Engineer: A lysine on a helix, touched by both antibody chains, marks this site on a DUF448 domain-containing protein from a Clostridiales bacterium.

Target: MKSNKQPTRTCIACKQQNDKKNLLRIVKTEDGAVLDKTGKSNGRGAYICNDIKCIEKCIKSKALNRAFSTNIQPNVYEKLKEDFLAGNNQ

Starting Fv: VH: EVQLVESGGGLVQPGGSLRLSCAASGFSLRRLLNSWVRQAPGKGLEWVSVIHNGDKTYYADSVKGRFTISRHNSKNTLYLQMNSLRAEDTAVYYCARYEFFDTVWGQGTTVTVSS VL: DIVMTQSPSFLSASVGDRVTITCRASQGIDDDWLAWYQQKPGKAPKLLIYAADELQSGVPSRFSGSGSGTEFTLTISSLQPEDFATYYCQQDGFRNSWTFGQGTKLEIK

The predicted pose of the binder on its target:
Amino acid sequence: MKSNKQPTRTCIACKQQNDKKNLLRIVKTEDGAVLDKTGKSNGRGAYICNDIKCIEKCIKSKALNRAFSTNIQPNVYEKLKEDFLAGNNQ
Amino acid sequence: EVQLVESGGGLVQPGGSLRLSCAASGFSLRRLLNSWVRQAPGKGLEWVSVIHNGDKTYYADSVKGRFTISRHNSKNTLYLQMNSLRAEDTAVYYCARYEFFDTVWGQGTTVTVSS
Amino acid sequence: DIVMTQSPSFLSASVGDRVTITCRASQGIDDDWLAWYQQKPGKAPKLLIYAADELQSGVPSRFSGSGSGTEFTLTISSLQPEDFATYYCQQDGFRNSWTFGQGTKLEIK
Repeated sequence: MKSNKQPTRTCIACKQQNDKKNLLRIVKTEDGAVLDKTGKSNGRGAYICNDIKCIEKCIKSKALNRAFSTNIQPNVYEKLKEDFLAGNNQ
Repeated sequence: EVQLVESGGGLVQPGGSLRLSCAASGFSLRRLLNSWVRQAPGKGLEWVSVIHNGDKTYYADSVKGRFTISRHNSKNTLYLQMNSLRAEDTAVYYCARYEFFDTVWGQGTTVTVSS
Repeated sequence: DIVMTQSPSFLSASVGDRVTITCRASQGIDDDWLAWYQQKPGKAPKLLIYAADELQSGVPSRFSGSGSGTEFTLTISSLQPEDFATYYCQQDGFRNSWTFGQGTKLEIK
């Protein structure tokens, strides 16, 4: 992997570091958490690789609960899955 | 229904080329993991290739440099271009889609490499 | 490459028997990426178990998976006539390497 000057973040699912621009951002909301499609949403963010395997790991291991230090309801994880798949239609 | 349908198999001589197609219906291939898996007569399953989100591709060592996986999103079709075919490439070729702890498989298309 | 080795390669059993098939990885793998497939002659494989121990929707509860690290098992608690098939374990590698075991053929005694 070439070094670059982009900020890096750790994927909460696979625990690997990657350039921030290559990661999906999940932002905490009052009602749980959502995929931050703009990258500019206010709030506490968590990062996940843009890969279906990392989304799956996140759901299986409840990684958002740890990232946001709160109980994240199952329907938030289902919405995350739906939002990831919706990007297939751009 | 969600379905995958392979086509393009046939008889080809060693050193020849063949392109397999896998048409998807009932879902979009985009952003999903799509793979080719083959099974030689009387043998087990062997992974061949996978294409990831962002069109990153990976290959088994036995086919690297000879086979190319690709995806045409507007046609919702996965392809496997097979060049420099050898007798050991004779197999049923399955395409498969992986989505959130679920796999969907096609019925397979047969490739026979023989003089 | 990770090598997945199944034991036994061939098994003869009767309807109603309890059967256990073992899969051993040549090095530790992520349990979330270990799967079990059933394949009948002339058919595509069918996913039974994902993430080492999670039963796929529509799969009978007589199937179960267990294990971690380098050793995994598939158990069929009471064989039915439709369970006579070949079984494969698979690690589906995080990004770039999928590996199947060599298969276990389960036949009627």

Analyst: All structures and binding effects here are computed, not measured. Numbering is sequential along each chain, and HC and LC denote the binder's heavy and light chains. The reference is the best design so far.

Engineer: Is complex formation favoured or disfavoured by HC H52F/F100W?

Analyst: Strongly disfavoured in the prediction, with no reliable pose. In the reference, HC His52 hydrogen-bonds to target Asp51, and HC Phe100 lies against a largely hydrophobic patch including target Ile52, Ile55 and Phe84. Phenylalanine cannot make that hydrogen bond, and tryptophan may crowd the patch; either could be responsible.

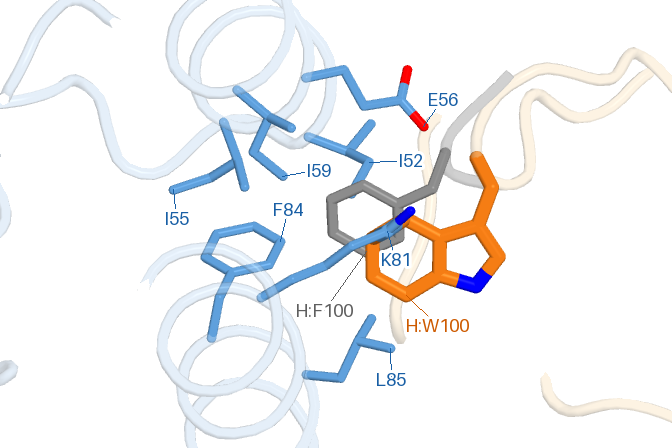
HC F100W near target Ile52, Ile55 and Phe84, with the old side chain gray, the new orange and target residues blue. In every panel, a dashed line is a polar contact in that particular model; only those that persist from model to model count as bonds in the text.

Engineer: Where does LC E54Q stand?

Analyst: Level with the reference in predicted binding, so it is not kept. LC Glu54 forms a salt bridge with target Lys60, while neutral glutamine makes no lasting contact. The bridge seems to add little.

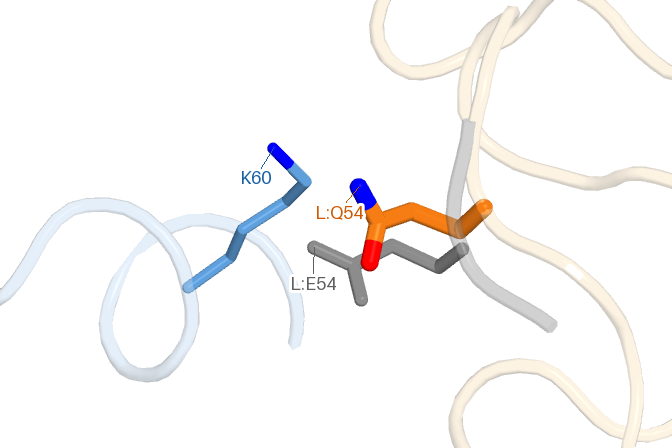
LC E54Q beside target Lys60.

Engineer: Say we introduce HC F101L. Gain, loss or no real change?

Analyst: A predicted loss. HC Phe101 rests against target Glu56 and Lys60. Leucine may fit less well in this version of the loop, but its placement is too uncertain to tell.

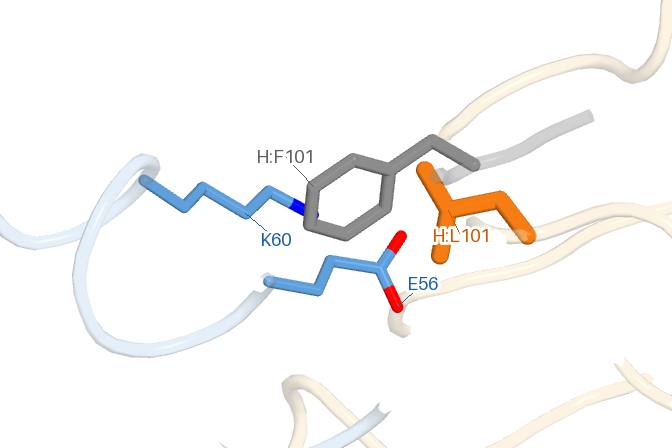
HC F101L beside target Glu56 and Lys60.

Engineer: HC R30Y/R31Y with LC D92W: good idea or bad for binding?

Analyst: Bad; predicted binding drops sharply, and no dependable pose emerges. In the reference, HC Arg30's backbone hydrogen-bonds to target Asn88, HC Arg31 bonds to target Asn50, and LC Asp92 pairs with that central lysine, target Lys53. Swapping charges for bulky rings may disrupt these polar contacts, though no single mutation can be blamed.

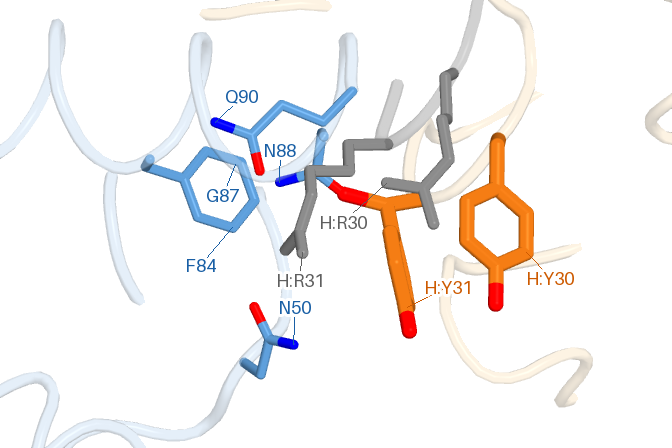
HC R30Y/R31Y near target Asn50, Gly87 and Asn88.

Engineer: Is binding preserved with HC F100W and LC D92E/F94Y?

Analyst: No, it is predicted to fall greatly, with the pose unresolved. Each side chain grows: HC Phe100 on the hydrophobic patch, LC Asp92 at target Lys53, and LC Phe94 against target Cys14, Lys53 and Cys54. Crowding is plausible, but HC F100W is again not isolated.

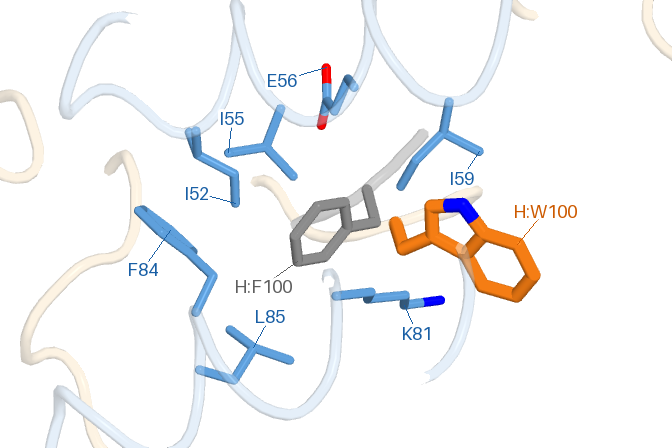
HC F100W overlaid on the reference pose, near target Ile52, Ile55 and Phe84.

Engineer: After HC L33F/Y98F, how well does it bind?

Analyst: Probably far less well, as modelled. HC Leu33 sits against target Ile52 and Lys53, and HC Tyr98 grazes that isoleucine. Without a trustworthy mutant pose, the contacts cannot distinguish the added ring's effect from the missing hydroxyl's.

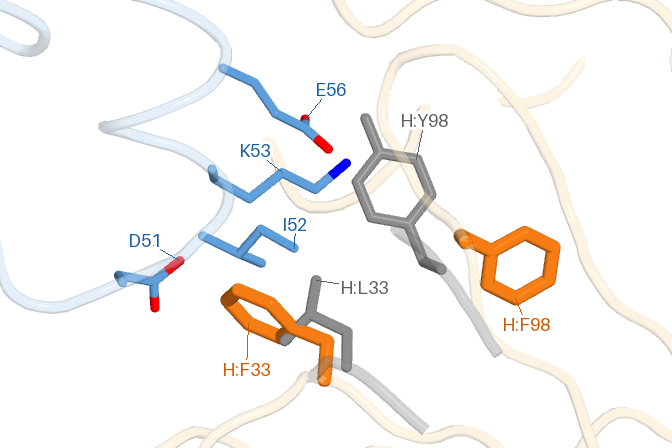
HC L33F/Y98F overlaid on the reference pose, near target Ile52 and Lys53.

Engineer: Does HC L33W favour complex formation?

Analyst: Predicted formation is essentially unaffected, and the reference stays. Tryptophan covers target Ile52 and Lys53 as leucine does, although HC His52 loses its bond to target Asp51. Size alone therefore seems not to explain the previous mutant.

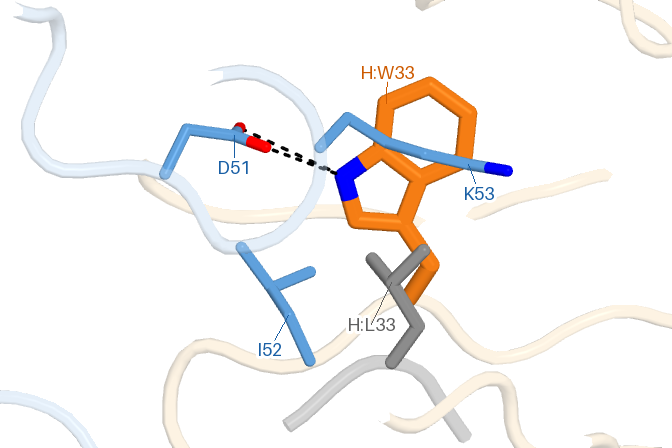
HC L33W beside target Asp51, Ile52 and Lys53.

Engineer: Where does HC F100L/F101S stand against the reference?

Analyst: Level in the prediction, and not adopted. Leucine keeps only the contact with target Glu56, and serine holds none. HC Glu99 gains a salt bridge to target Lys81, perhaps compensating, but also approaches the like-charged target Glu56. Neither ring appears indispensable in this combination.

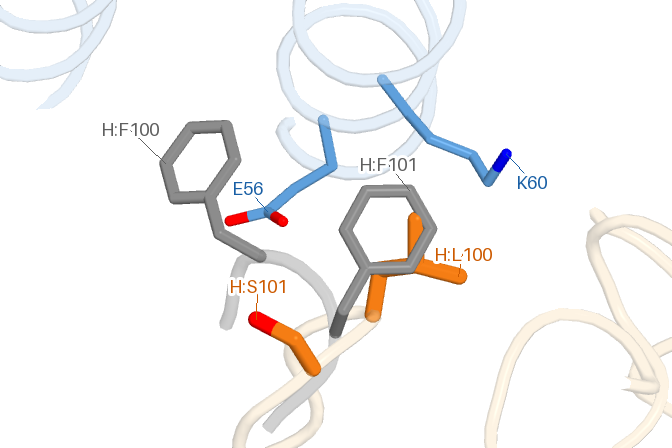
HC F100L/F101S near target Glu56 and Lys60, with the reference overlaid on the new pose.

Engineer: Say we combine HC E99S and LC W98Y. Gain, loss or neither?

Analyst: A predicted gain, making this the reference. HC Ser99, like the glutamate, only brushes the target, and LC position 98 has no stable contact before or after. The pose shifts: HC Arg31, Leu32 and Asn53 settle against target Leu85, Ile52 and Asn50 respectively, while hydrogen bonds to target Asn50 and Asp51 disappear. Removing negative charge near target Glu56 may help, but the mutations share the credit.

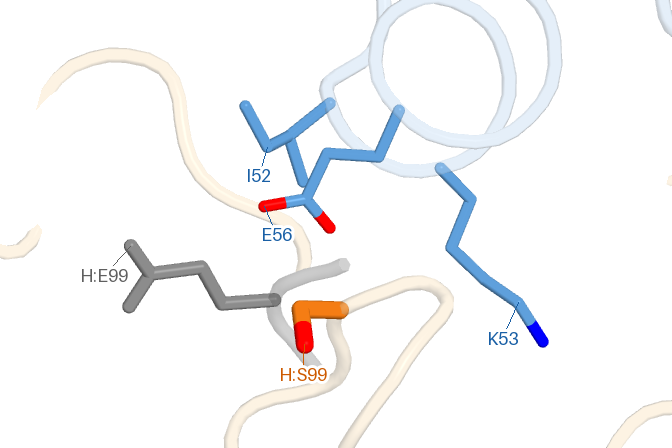
HC E99S near target Ile52, Lys53 and Glu56, with the earlier binder overlaid on the new pose.

Engineer: HC R31F/H52N/F101Y: good idea or bad?

Analyst: Bad; expected binding falls steeply, and the mutant cannot be placed reliably. In the reference, HC Arg31 lies along target Phe84, Leu85 and Gly87, HC His52 skims target Asp51, and HC Phe101 meets target Glu56 and Lys60. An aromatic replacement for HC Arg31 again accompanies a loss, which is only suggestive.

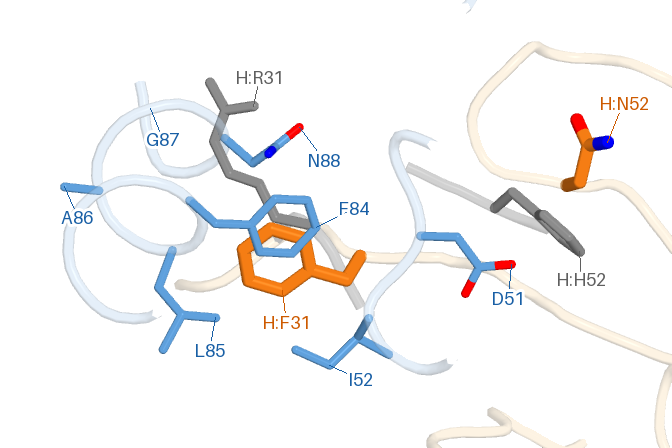
HC R31F/H52N near target Asp51, Phe84 and Leu85.

Engineer: Is binding preserved with LC W33S?

Analyst: No, it is predicted to be much reduced, with no credible pose. LC Trp33 nestles against target Cys14, Lys53 and Lys57. A ring can cover the lysines' hydrocarbon stems, and serine is presumably too small and polar for that.

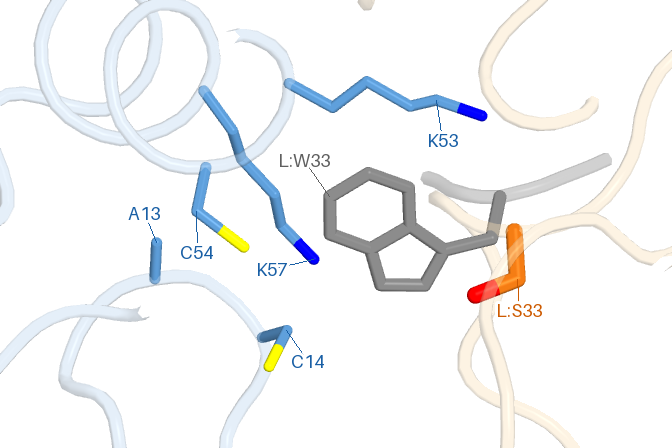
LC W33S beside target Cys14, Lys53 and Lys57.

Engineer: How well does it bind after LC G93W?

Analyst: Probably better, by prediction, and this becomes the reference. Glycine hardly reaches target Gln16; tryptophan lies against target Cys14 and Gln16, and its backbone hydrogen-bonds to the latter. The ring likely covers previously unused surface.

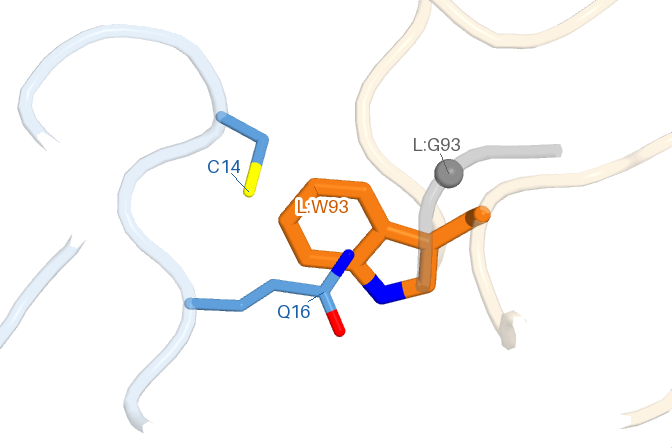
LC G93W beside target Cys14 and Gln16.

Engineer: Is the complex favoured or disfavoured by HC L33I/K56R with LC W33F?

Analyst: Favoured in the prediction, so all three carry forward. HC Ile33 keeps leucine's contacts. Where lysine only grazes target Asn22, HC Arg56 rests on it and forms a salt bridge with target Asp51, to which HC His52 bonds again. LC Phe33 keeps target Cys14 and Lys57 and adds Lys53, which tryptophan no longer holds in the outgoing reference. The new charge pair may contribute, but is not isolated.

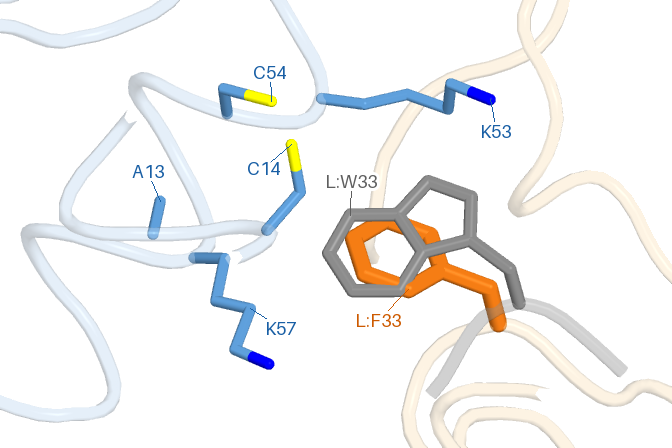
LC W33F beside target Cys14, Lys53 and Lys57.

Engineer: Where does LC E54Y stand?

Analyst: Level in modelled binding, leaving the reference unchanged. Tyrosine leans on target Lys60 in place of the salt bridge, and HC Arg30 loses a bond to target Ala86's backbone. As with glutamine, the charge seems optional.

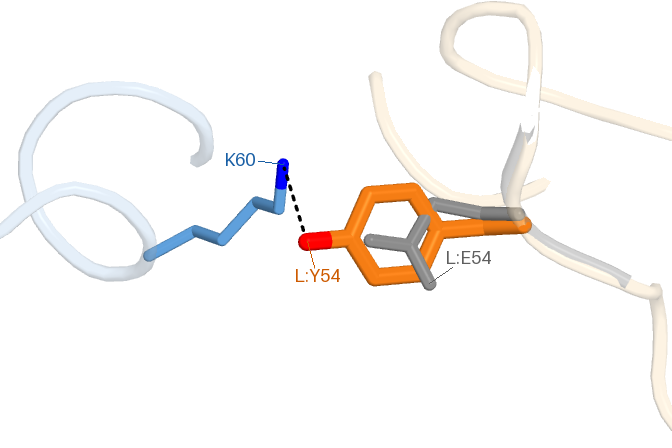
LC E54Y beside target Lys60.

Engineer: Say we make HC I33L with LC F33W/R95Y. Gain, loss or neither?

Analyst: A predicted loss. Both reversions keep their contacts. LC Tyr95 still touches target Asn18 but lacks arginine's hydrogen bond to target Gln17's backbone. LC Asp30 also loses its salt bridge to target Lys57, and HC Asn53 its bond to target Asn50's backbone. These polar losses may explain the decline.

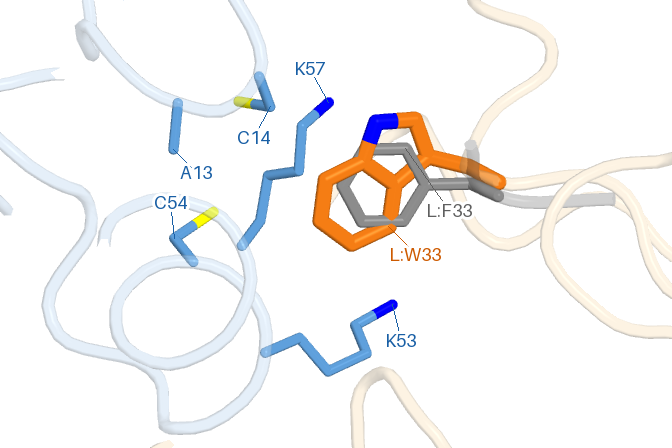
LC F33W beside target Cys14, Lys53, Cys54 and Lys57.

Engineer: Which design is best overall?

Analyst: The mutant carrying HC L33I/K56R/E99S and LC W33F/G93W/W98Y, predicted to bind far better than the start: VH: EVQLVESGGGLVQPGGSLRLSCAASGFSLRRLINSWVRQAPGKGLEWVSVIHNGDRTYYADSVKGRFTISRHNSKNTLYLQMNSLRAEDTAVYYCARYSFFDTVWGQGTTVTVSS VL: DIVMTQSPSFLSASVGDRVTITCRASQGIDDDFLAWYQQKPGKAPKLLIYAADELQSGVPSRFSGSGSGTEFTLTISSLQPEDFATYYCQQDWFRNSYTFGQGTKLEIK

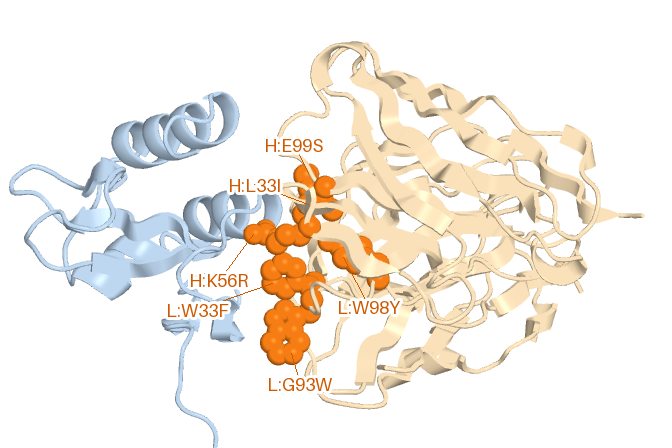
The final complex, with the target pale blue, the binder pale orange and changed side chains as orange spheres.

Engineer: What does this target want from a binder?

Analyst: The predictions favour acids and rings around its lysines: LC Asp92 at target Lys53, LC Asp30 and Asp32 at target Lys57, and an aromatic at LC 33 against both. Single mutations best support that aromatic, LC Trp93 at target Gln16, and HC Phe101 over leucine. The favoured design also offers HC His52 and Arg56 to target Asp51, lays HC Arg31 along target Phe84 and Leu85, and keeps HC 99 small and neutral. LC 54 appears tolerant.

Avoid serine at LC 33. Less certainly, since they appear only in combinations, avoid tryptophan at HC 100, aromatics at HC 31 and larger residues at LC 92.